Side-chain replacements in a minibinder against ribosome-binding factor A

The target is ribosome-binding factor A from Halorhodospira halophila.

Target sequence: MAKDYPRSRRIAEQLRRELAEVIRDDVDDPRVGSVTISEVQVSRDLAHATVYVTVLGAEAAEAQAGIDILNKAHGFLRSQVARRIRAKRTPSLRFLHDTAFDRGARLSALIDEVAPPPADDEPSKE

Starting binder, 63 residues: MSPLDRATLEASKRLNEEQMEGFAGRVAERVRRARGSKAAFRTYLHMWEMFDGYMEAKRRAEQ

Backbone model:
């Protein structure tokens, strides 16, 4: 079967790389913190991108404050990315906190990797 | 009040959000060329914070 990359997935992957560099190089506000891009989703018409981010070592309110700064500066960030991508059109950006895969799920996977459970009962609740 | 702050306030009184994006973008690009991208980011963010504050103050005064 031929490899099939929809245009939106290709652009999303490129945005993830270039936007990570733009945030590292160009963003200068202490409230933003150590941002990592978890995922980029680009709409089918290529007009809009949703950027899921995590903030290393930040509590939820602190992470959201940094994300609010990124959203306020979305036009600037889009401009910087557009210079790097050379696409005819760069999607508009919005940033969301990636809370669905926080430390708990990641940590559990790491623990299982190091010390697999011998028996599988009494899983986490809540 | 800095000259940038004065110009941004005047723009806020006259421009809608779309026009303000164009204005802030042009200012940020000039700052980027003169002082680099981090300075441009700070300027852009500051201008938008001022615009949002002006719009909120205006909205409250209408009540």
């Amino acid at each position: 079967m031929a490899k099939d990359y929809p245009r939106s997935r290709r652009i999303a992957e490129q945005l993830r790389r270039e936007l990570a560099e733009v945030i590292r190089d160009d963003v200068d506000d202490p409230r933003v913190g150590s941002v990592t891009i978890s995922e980029v989703q680009v709409s089918r018409d290529l007009a809009h991108a949703t950027v899921y981010v995590t903030v290393l070592g930040a509590e939820a309110a602190e992470a959201q404050a940094g994300i609010d700064i990124l959203n306020k500066a979305h036009g600037f960030l889009r401009s910087q990315v557009a210079r790097r991508i050379r696409a005819k059109r760069t999607p508009s950006l919005r940033f969301l906190h990636d809370t669905a895969f926080d430390r708990g799920a990641r940590l559990s996977a790491l623990i299982d990797e190091v010390a697999p459970p011998p028996a599988d009962d009494e899983p986490s609740k809540e | 009040m800095s000259p940038l702050d004065r110009a941004t306030l005047e723009a806020s009184k006259r421009l809608n959000e779309e026009q303000m994006e164009g204005f802030a973008g042009r200012v940020a690009e000039r700052v980027r060329r003169a002082r680099g991208s981090k300075a441009a980011f700070r300027t852009y963010l500051h201008m938008w914070e001022m615009f949002d504050g002006y719009m909120e103050a205006k909205r409250r005064a209408e009540q």

Every structure and outcome here is a computed prediction, and none has been tested by experiment.

The first variant changes binder Arg42 to Glu and Glu49 to Asp. Arg42 forms a salt bridge with target Asp28, while Glu49 forms one with target Arg31 and rests against target Lys72. Introduced into the starting design, the pair produces a large loss in predicted binding. No reliable complex emerges. Glu42 would face a like charge and the shorter Asp49 may not reach its partner, so either could be responsible.

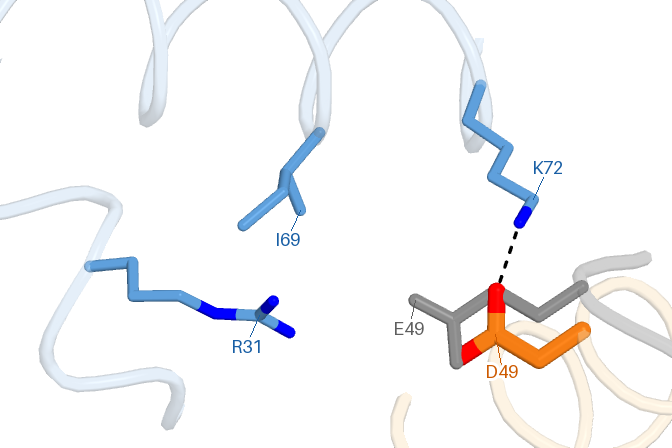
Binder Glu49 to Asp near target Arg31, Ile69 and Lys72, with the old side chain gray, the new one orange and target residues blue. Throughout, dashed lines are the polar contacts of just the one model drawn; a bond that most other predictions lack is treated as absent in the text.

The starting design remains the current lead, and the next variant changes only Glu49 to Thr, at the position that meets target Arg31 and Lys72. Under this replacement, predicted affinity moves downward. The binder's placement becomes uncertain. Threonine is short, uncharged and less suited to a helix, which suggests that this position needs glutamate's reach, its charge or both.

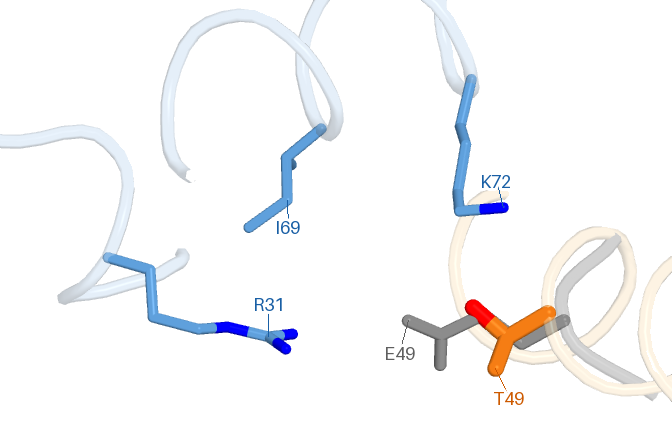
Binder Glu49 to Thr, shown with target Arg31, Ile69 and Lys72.

Arg32 to Asn comes next, with Phe41 to Leu. Binder Arg32 lies against target Arg83 despite their like charges, and Phe41 nestles among target Asp26, Val27, Asp28, Ala73 and Phe76. These replacements greatly weaken modelled binding. There is no dependable structure to inspect. Leucine probably cannot fill the space the ring occupies, though Asn32 may also cost packing even as it removes a repulsion.

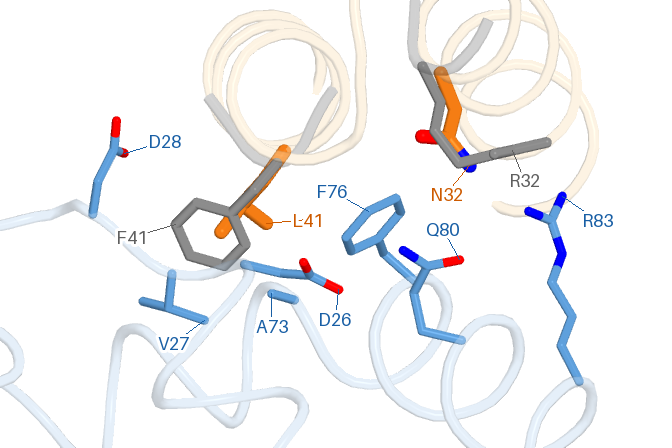
Binder Phe41 to Leu and Arg32 to Asn, with target Asp26 to Asp28, Ala73, Phe76, Gln80 and Arg83.

Another variant combines Glu29 to Leu with Arg42 to His. Binder Glu29 only grazes target Arg83, whereas Arg42 pairs with target Asp28. The variant's predicted affinity sinks far below the current lead. Its binding mode is unresolved. Histidine is shorter than arginine and mostly neutral, so a lost salt bridge is a plausible cause, with the share due to Leu29 unknown.

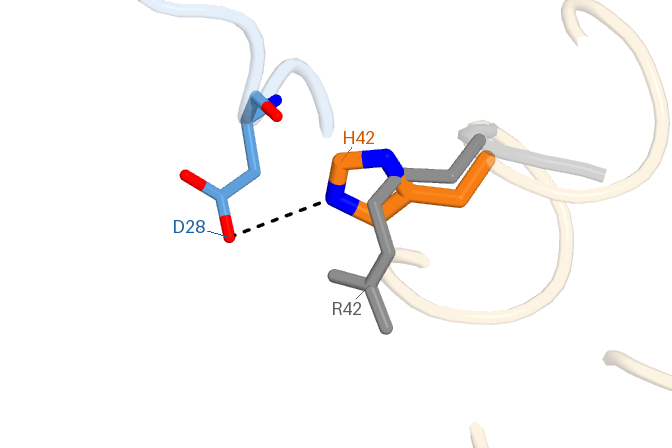
Binder Arg42 to His beside target Asp28.

Arg42 to His is then paired with Glu21 to Gln. Binder Glu21 makes only glancing contact with target Gly75, and Arg42 is again the partner of target Asp28. In the current lead, this combination produces a large loss in computed binding. The complex is again poorly defined. The shared histidine points toward position 42, although neither variant separates it from its companion.

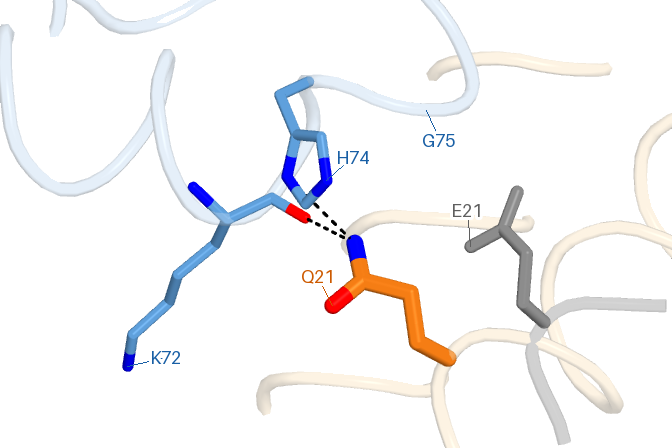
Binder Glu21 to Gln near target Lys72, His74 and Gly75.

The following variant changes Phe41 to Met and Asp52 to His. Binder Phe41 spans target Asp26 to Asp28, Ala73 and Phe76, and Asp52 forms a salt bridge with target Lys72. Under these replacements, expected affinity moves sharply downward. The new contacts cannot be read with confidence. Methionine lacks the ring's broad face and histidine lacks the negative charge, and both losses may matter.

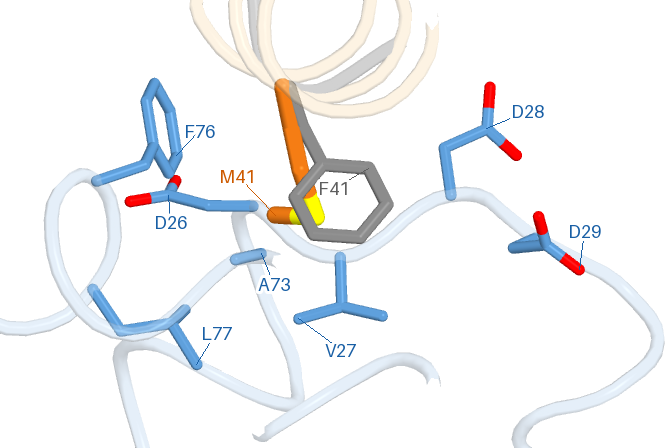
Binder Phe41 to Met, overlaid on the earlier design's pose, among target Asp26 to Asp29, Ala73, Phe76 and Leu77.

Glu62 to Asp shortens a residue near the binder's C terminus that has no lasting contact with the target. This replacement leaves predicted binding about as it is. Asp62 also stays clear of the target, and keeping the same charge at a distant site would be expected to matter little. The starting design is still the current lead.

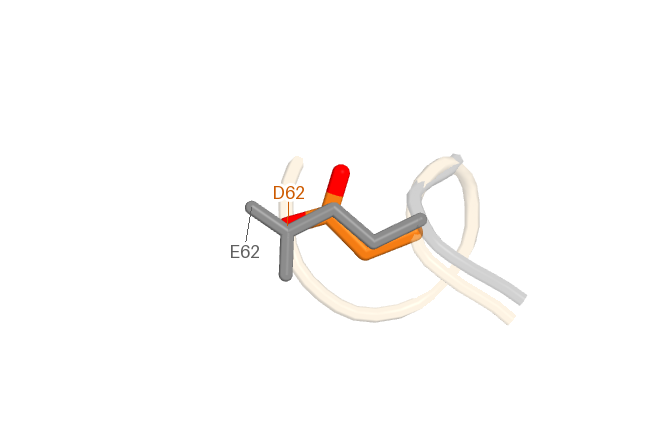
Binder Glu62 to Asp, with no target residue near enough to draw.

Thr8 to Val, in the binder's first helix, is combined with Arg30 to Gln in its second. Neither original residue consistently touches the target. This variant's predicted affinity rises above the current lead, and both replacements are carried forward. The new side chains also stay off the interface, so contacts do not explain the gain. An effect on the binder's own fold or overall charge is possible.

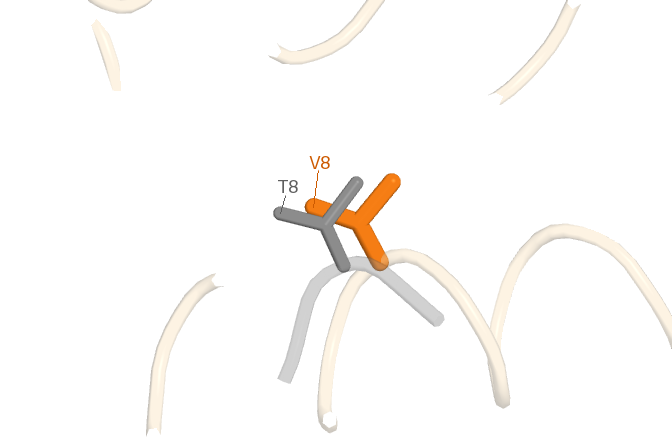
Binder Thr8 to Val, with no target residue within drawing range.

The next variant changes Trp48 to Met and Glu62 to Asp. Binder Trp48 leans on target Lys72, while Glu62 lies away from the interface. Introduced into the current lead, the pair produces a gain in modelled binding, and both are kept. Met48 preserves the contact with target Lys72, against which binder Glu49 now packs again. Binder Glu21 gains a hydrogen bond to target His74, and binder Tyr44 loses one to the backbone of target Phe76. A slimmer, flexible side chain may let the helices settle differently. Asp62 made little difference alone, which points to Met48, but that comparison was on an earlier design.

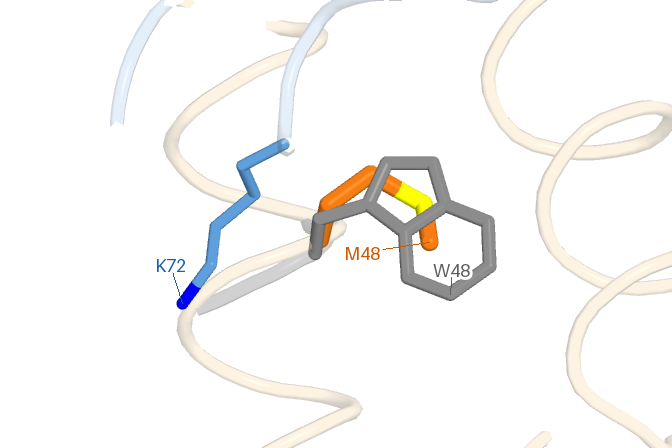
Binder Trp48 to Met beside target Lys72.

Ala34 to Glu places an acid late in the binder's second helix, where alanine makes no persistent contact with the target. Under this replacement, computed affinity moves upward, and the variant becomes the current lead. Glu34 has no steady target partner either, so the reason is unclear. It might stabilize the helix by pairing with nearby binder arginines.

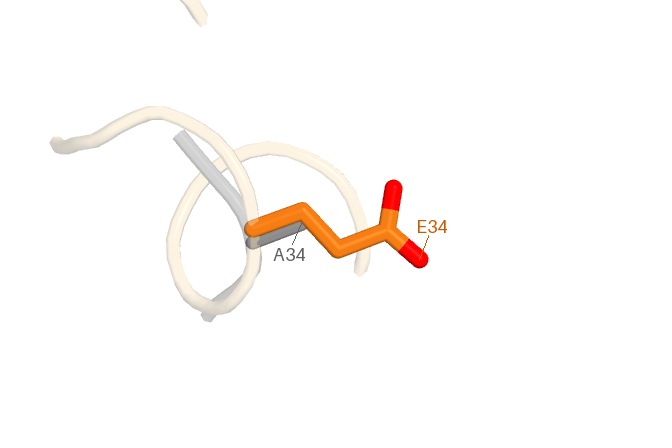
Binder Ala34 to Glu, with no target residue close enough to show.

Ser37 to Tyr and Lys38 to Ala alter the start of the binder's third helix. Ser37 hydrogen-bonds to target Asp26, and Lys38 hydrogen-bonds to the backbone of target Asp25 while lying along Asp26 and Asp28. Together the replacements greatly weaken predicted binding. No trustworthy arrangement is found. Tyrosine may be too bulky for serine's place, and alanine offers neither a side-chain hydrogen bond nor a positive charge to this acidic stretch.

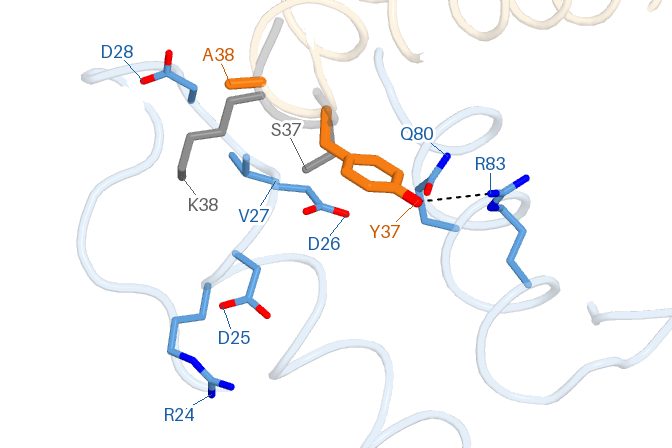
Binder Ser37 to Tyr and Lys38 to Ala, with target Arg24 to Asp28, Gln80 and Arg83.

Two charges are then reversed, Glu21 to Arg and Arg42 to Glu. In the current lead, binder Glu21 hydrogen-bonds to target His74 and Arg42 pairs with target Asp28. The variant's expected affinity sinks far below the current lead. Its position on the target is uncertain. Repulsion between Glu42 and target Asp28 would fit both this result and the first variant, though Arg21 may add to the loss.

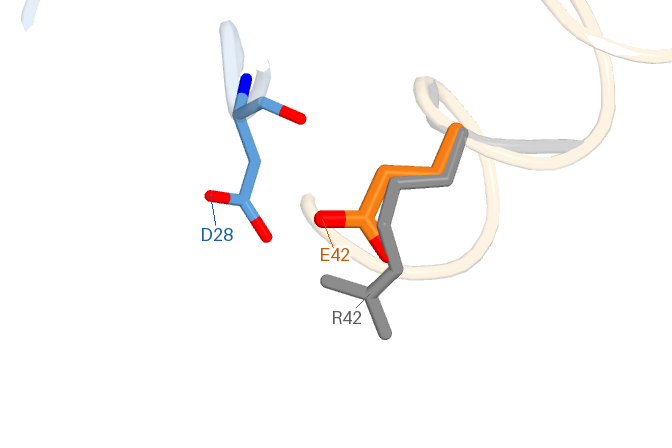
Binder Arg42 to Glu, overlaid on the earlier design's pose, beside target Asp28.

Val8 to Thr restores a starting residue, alongside Met20 to Phe in the binder's second helix. Neither position holds a steady contact with the target. Introduced into the current lead, they produce essentially no net change in predicted binding, and neither is kept. Both new residues remain off the interface. Valine may therefore be dispensable at position 8, unless Phe20 masks its loss.

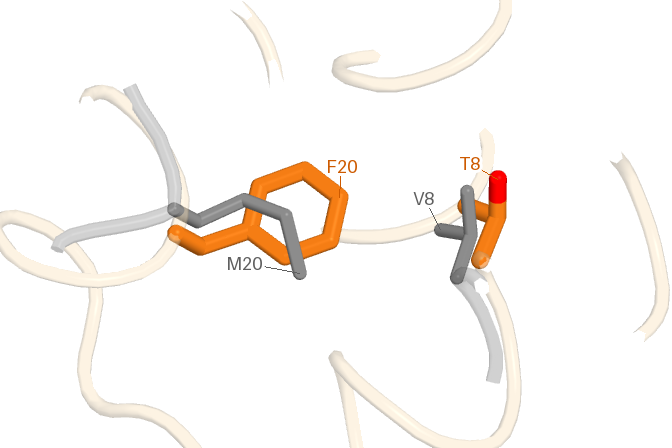
Binder Val8 to Thr and Met20 to Phe, with no target residue near enough to draw.

Arg42 to His now appears alone, at the salt bridge with target Asp28. Under this replacement, modelled affinity moves downward. His42 still touches target Asp28 and hydrogen-bonds to its backbone, but the salt bridge is gone. Binder Lys38 also loses its hydrogen bond to the backbone of target Asp25, and binder Leu45 its contact with target Asp29. The long, charged arginine seems to hold this whole stretch in place, consistent with the earlier losses involving position 42.

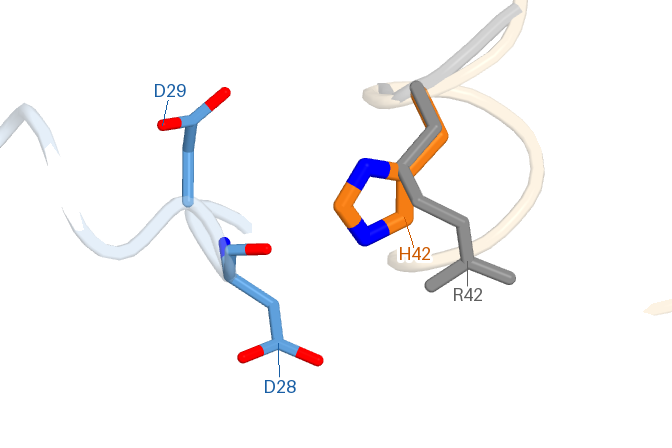
Binder Arg42 to His, shown with target Asp28 and Asp29.

Lys38 to Asn is combined with Ala40 to Glu. Binder Lys38 contacts target Asp25, Asp26 and Asp28, and Ala40 sits against target Phe76. The pair greatly weakens computed binding. The model cannot settle on a complex. Asparagine gives up lysine's length and charge, while glutamate would crowd a charge against an aromatic ring, and the two effects cannot be separated.

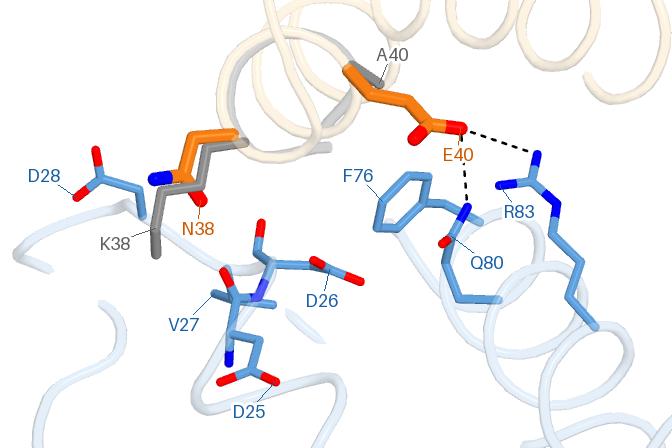
Binder Lys38 to Asn and Ala40 to Glu, with target Asp25 to Asp28, Phe76, Gln80 and Arg83.

Leu45 to Glu changes a binder residue that lies among target Asp29, Ile69 and Lys72. This variant's predicted affinity sinks far below the current lead. No convincing bound structure remains. Glutamate would probably bury a charge against target Ile69 and close to Asp29, a cost that the neighboring lysine apparently cannot offset.

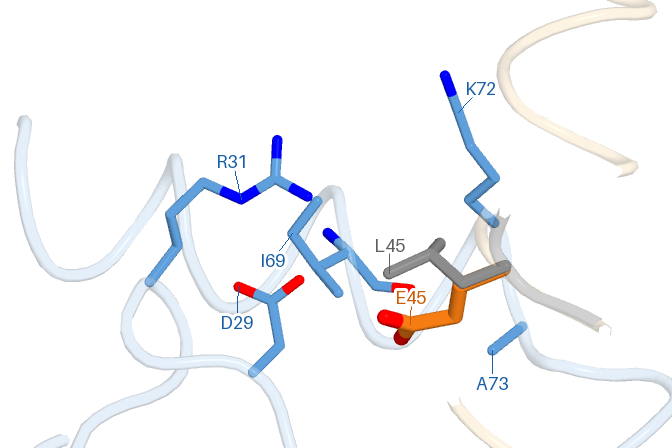
Binder Leu45 to Glu, overlaid on the earlier design's pose, with target Asp29, Arg31, Ile69, Lys72 and Ala73.

Tyr44 to Phe comes with Glu49 to Leu. Binder Tyr44 covers target Ala73, Gly75 and Phe76, and Glu49 meets target Arg31 and Lys72. Introduced into the current lead, they produce a large loss in predicted binding. Phe44 keeps tyrosine's packing, and Leu49 still touches target Lys72, but the salt bridge to Arg31 disappears. That is the likelier cause, given the loss with Thr49, although the missing tyrosine hydroxyl may contribute.

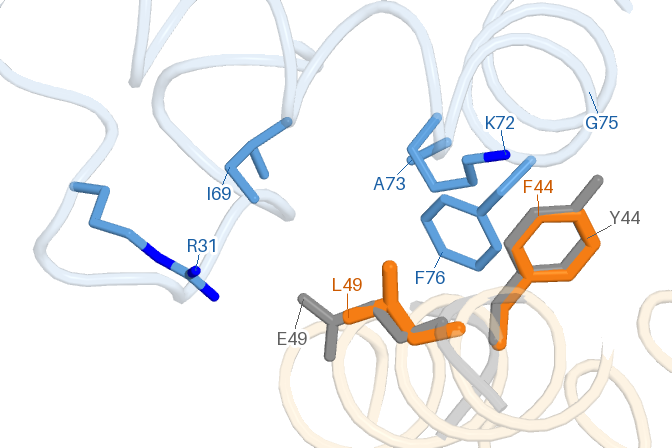
Binder Tyr44 to Phe and Glu49 to Leu, with target Arg31, Ile69, Lys72, Ala73, Gly75 and Phe76.

The best design overall carries Thr8 to Val, Arg30 to Gln, Ala34 to Glu, Trp48 to Met and Glu62 to Asp. It is predicted to bind far better than the start, with a confidently modelled interface.

Final binder: MSPLDRAVLEASKRLNEEQMEGFAGRVAEQVRRERGSKAAFRTYLHMMEMFDGYMEAKRRADQ

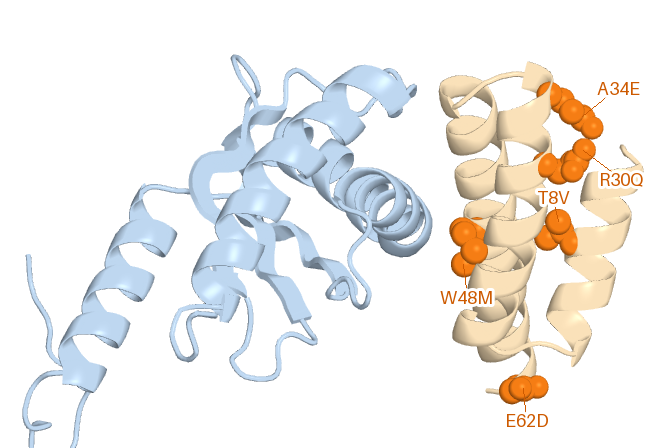
The final complex, with the target pale blue, the binder pale orange and side chains that differ from the start as orange spheres.

The predictions favor a binder whose third helix matches the target's charges on either side of a nonpolar center. Facing the target's acidic stretch from Asp25 to Asp29, they favor a small hydrogen-bonding residue at binder position 37, lysine at 38 and arginine at 42. Facing target Arg31 and Lys72, they favor glutamate at 49 and aspartate at 52. In the center, the preferred binder has small Ala40 and aromatic Phe41 and Tyr44 around target Phe76, with nonpolar Leu45 against target Ile69. Methionine suffices at binder position 48, and the second helix adds Glu21, Ala28 and Arg32 against target His74, Phe76 and Arg83, respectively.

The evidence is clearest for binder Arg42, Leu45 and Glu49, each of which loses predicted binding when replaced alone; the other preferences rest on paired replacements or modelled contacts. The predictions argue against shortening, neutralizing or reversing the salt-bridging residues, putting acids into the nonpolar center, or removing the ring at position 41. The computed gains come with those contacts preserved, through replacements away from the interface or beside target Lys72.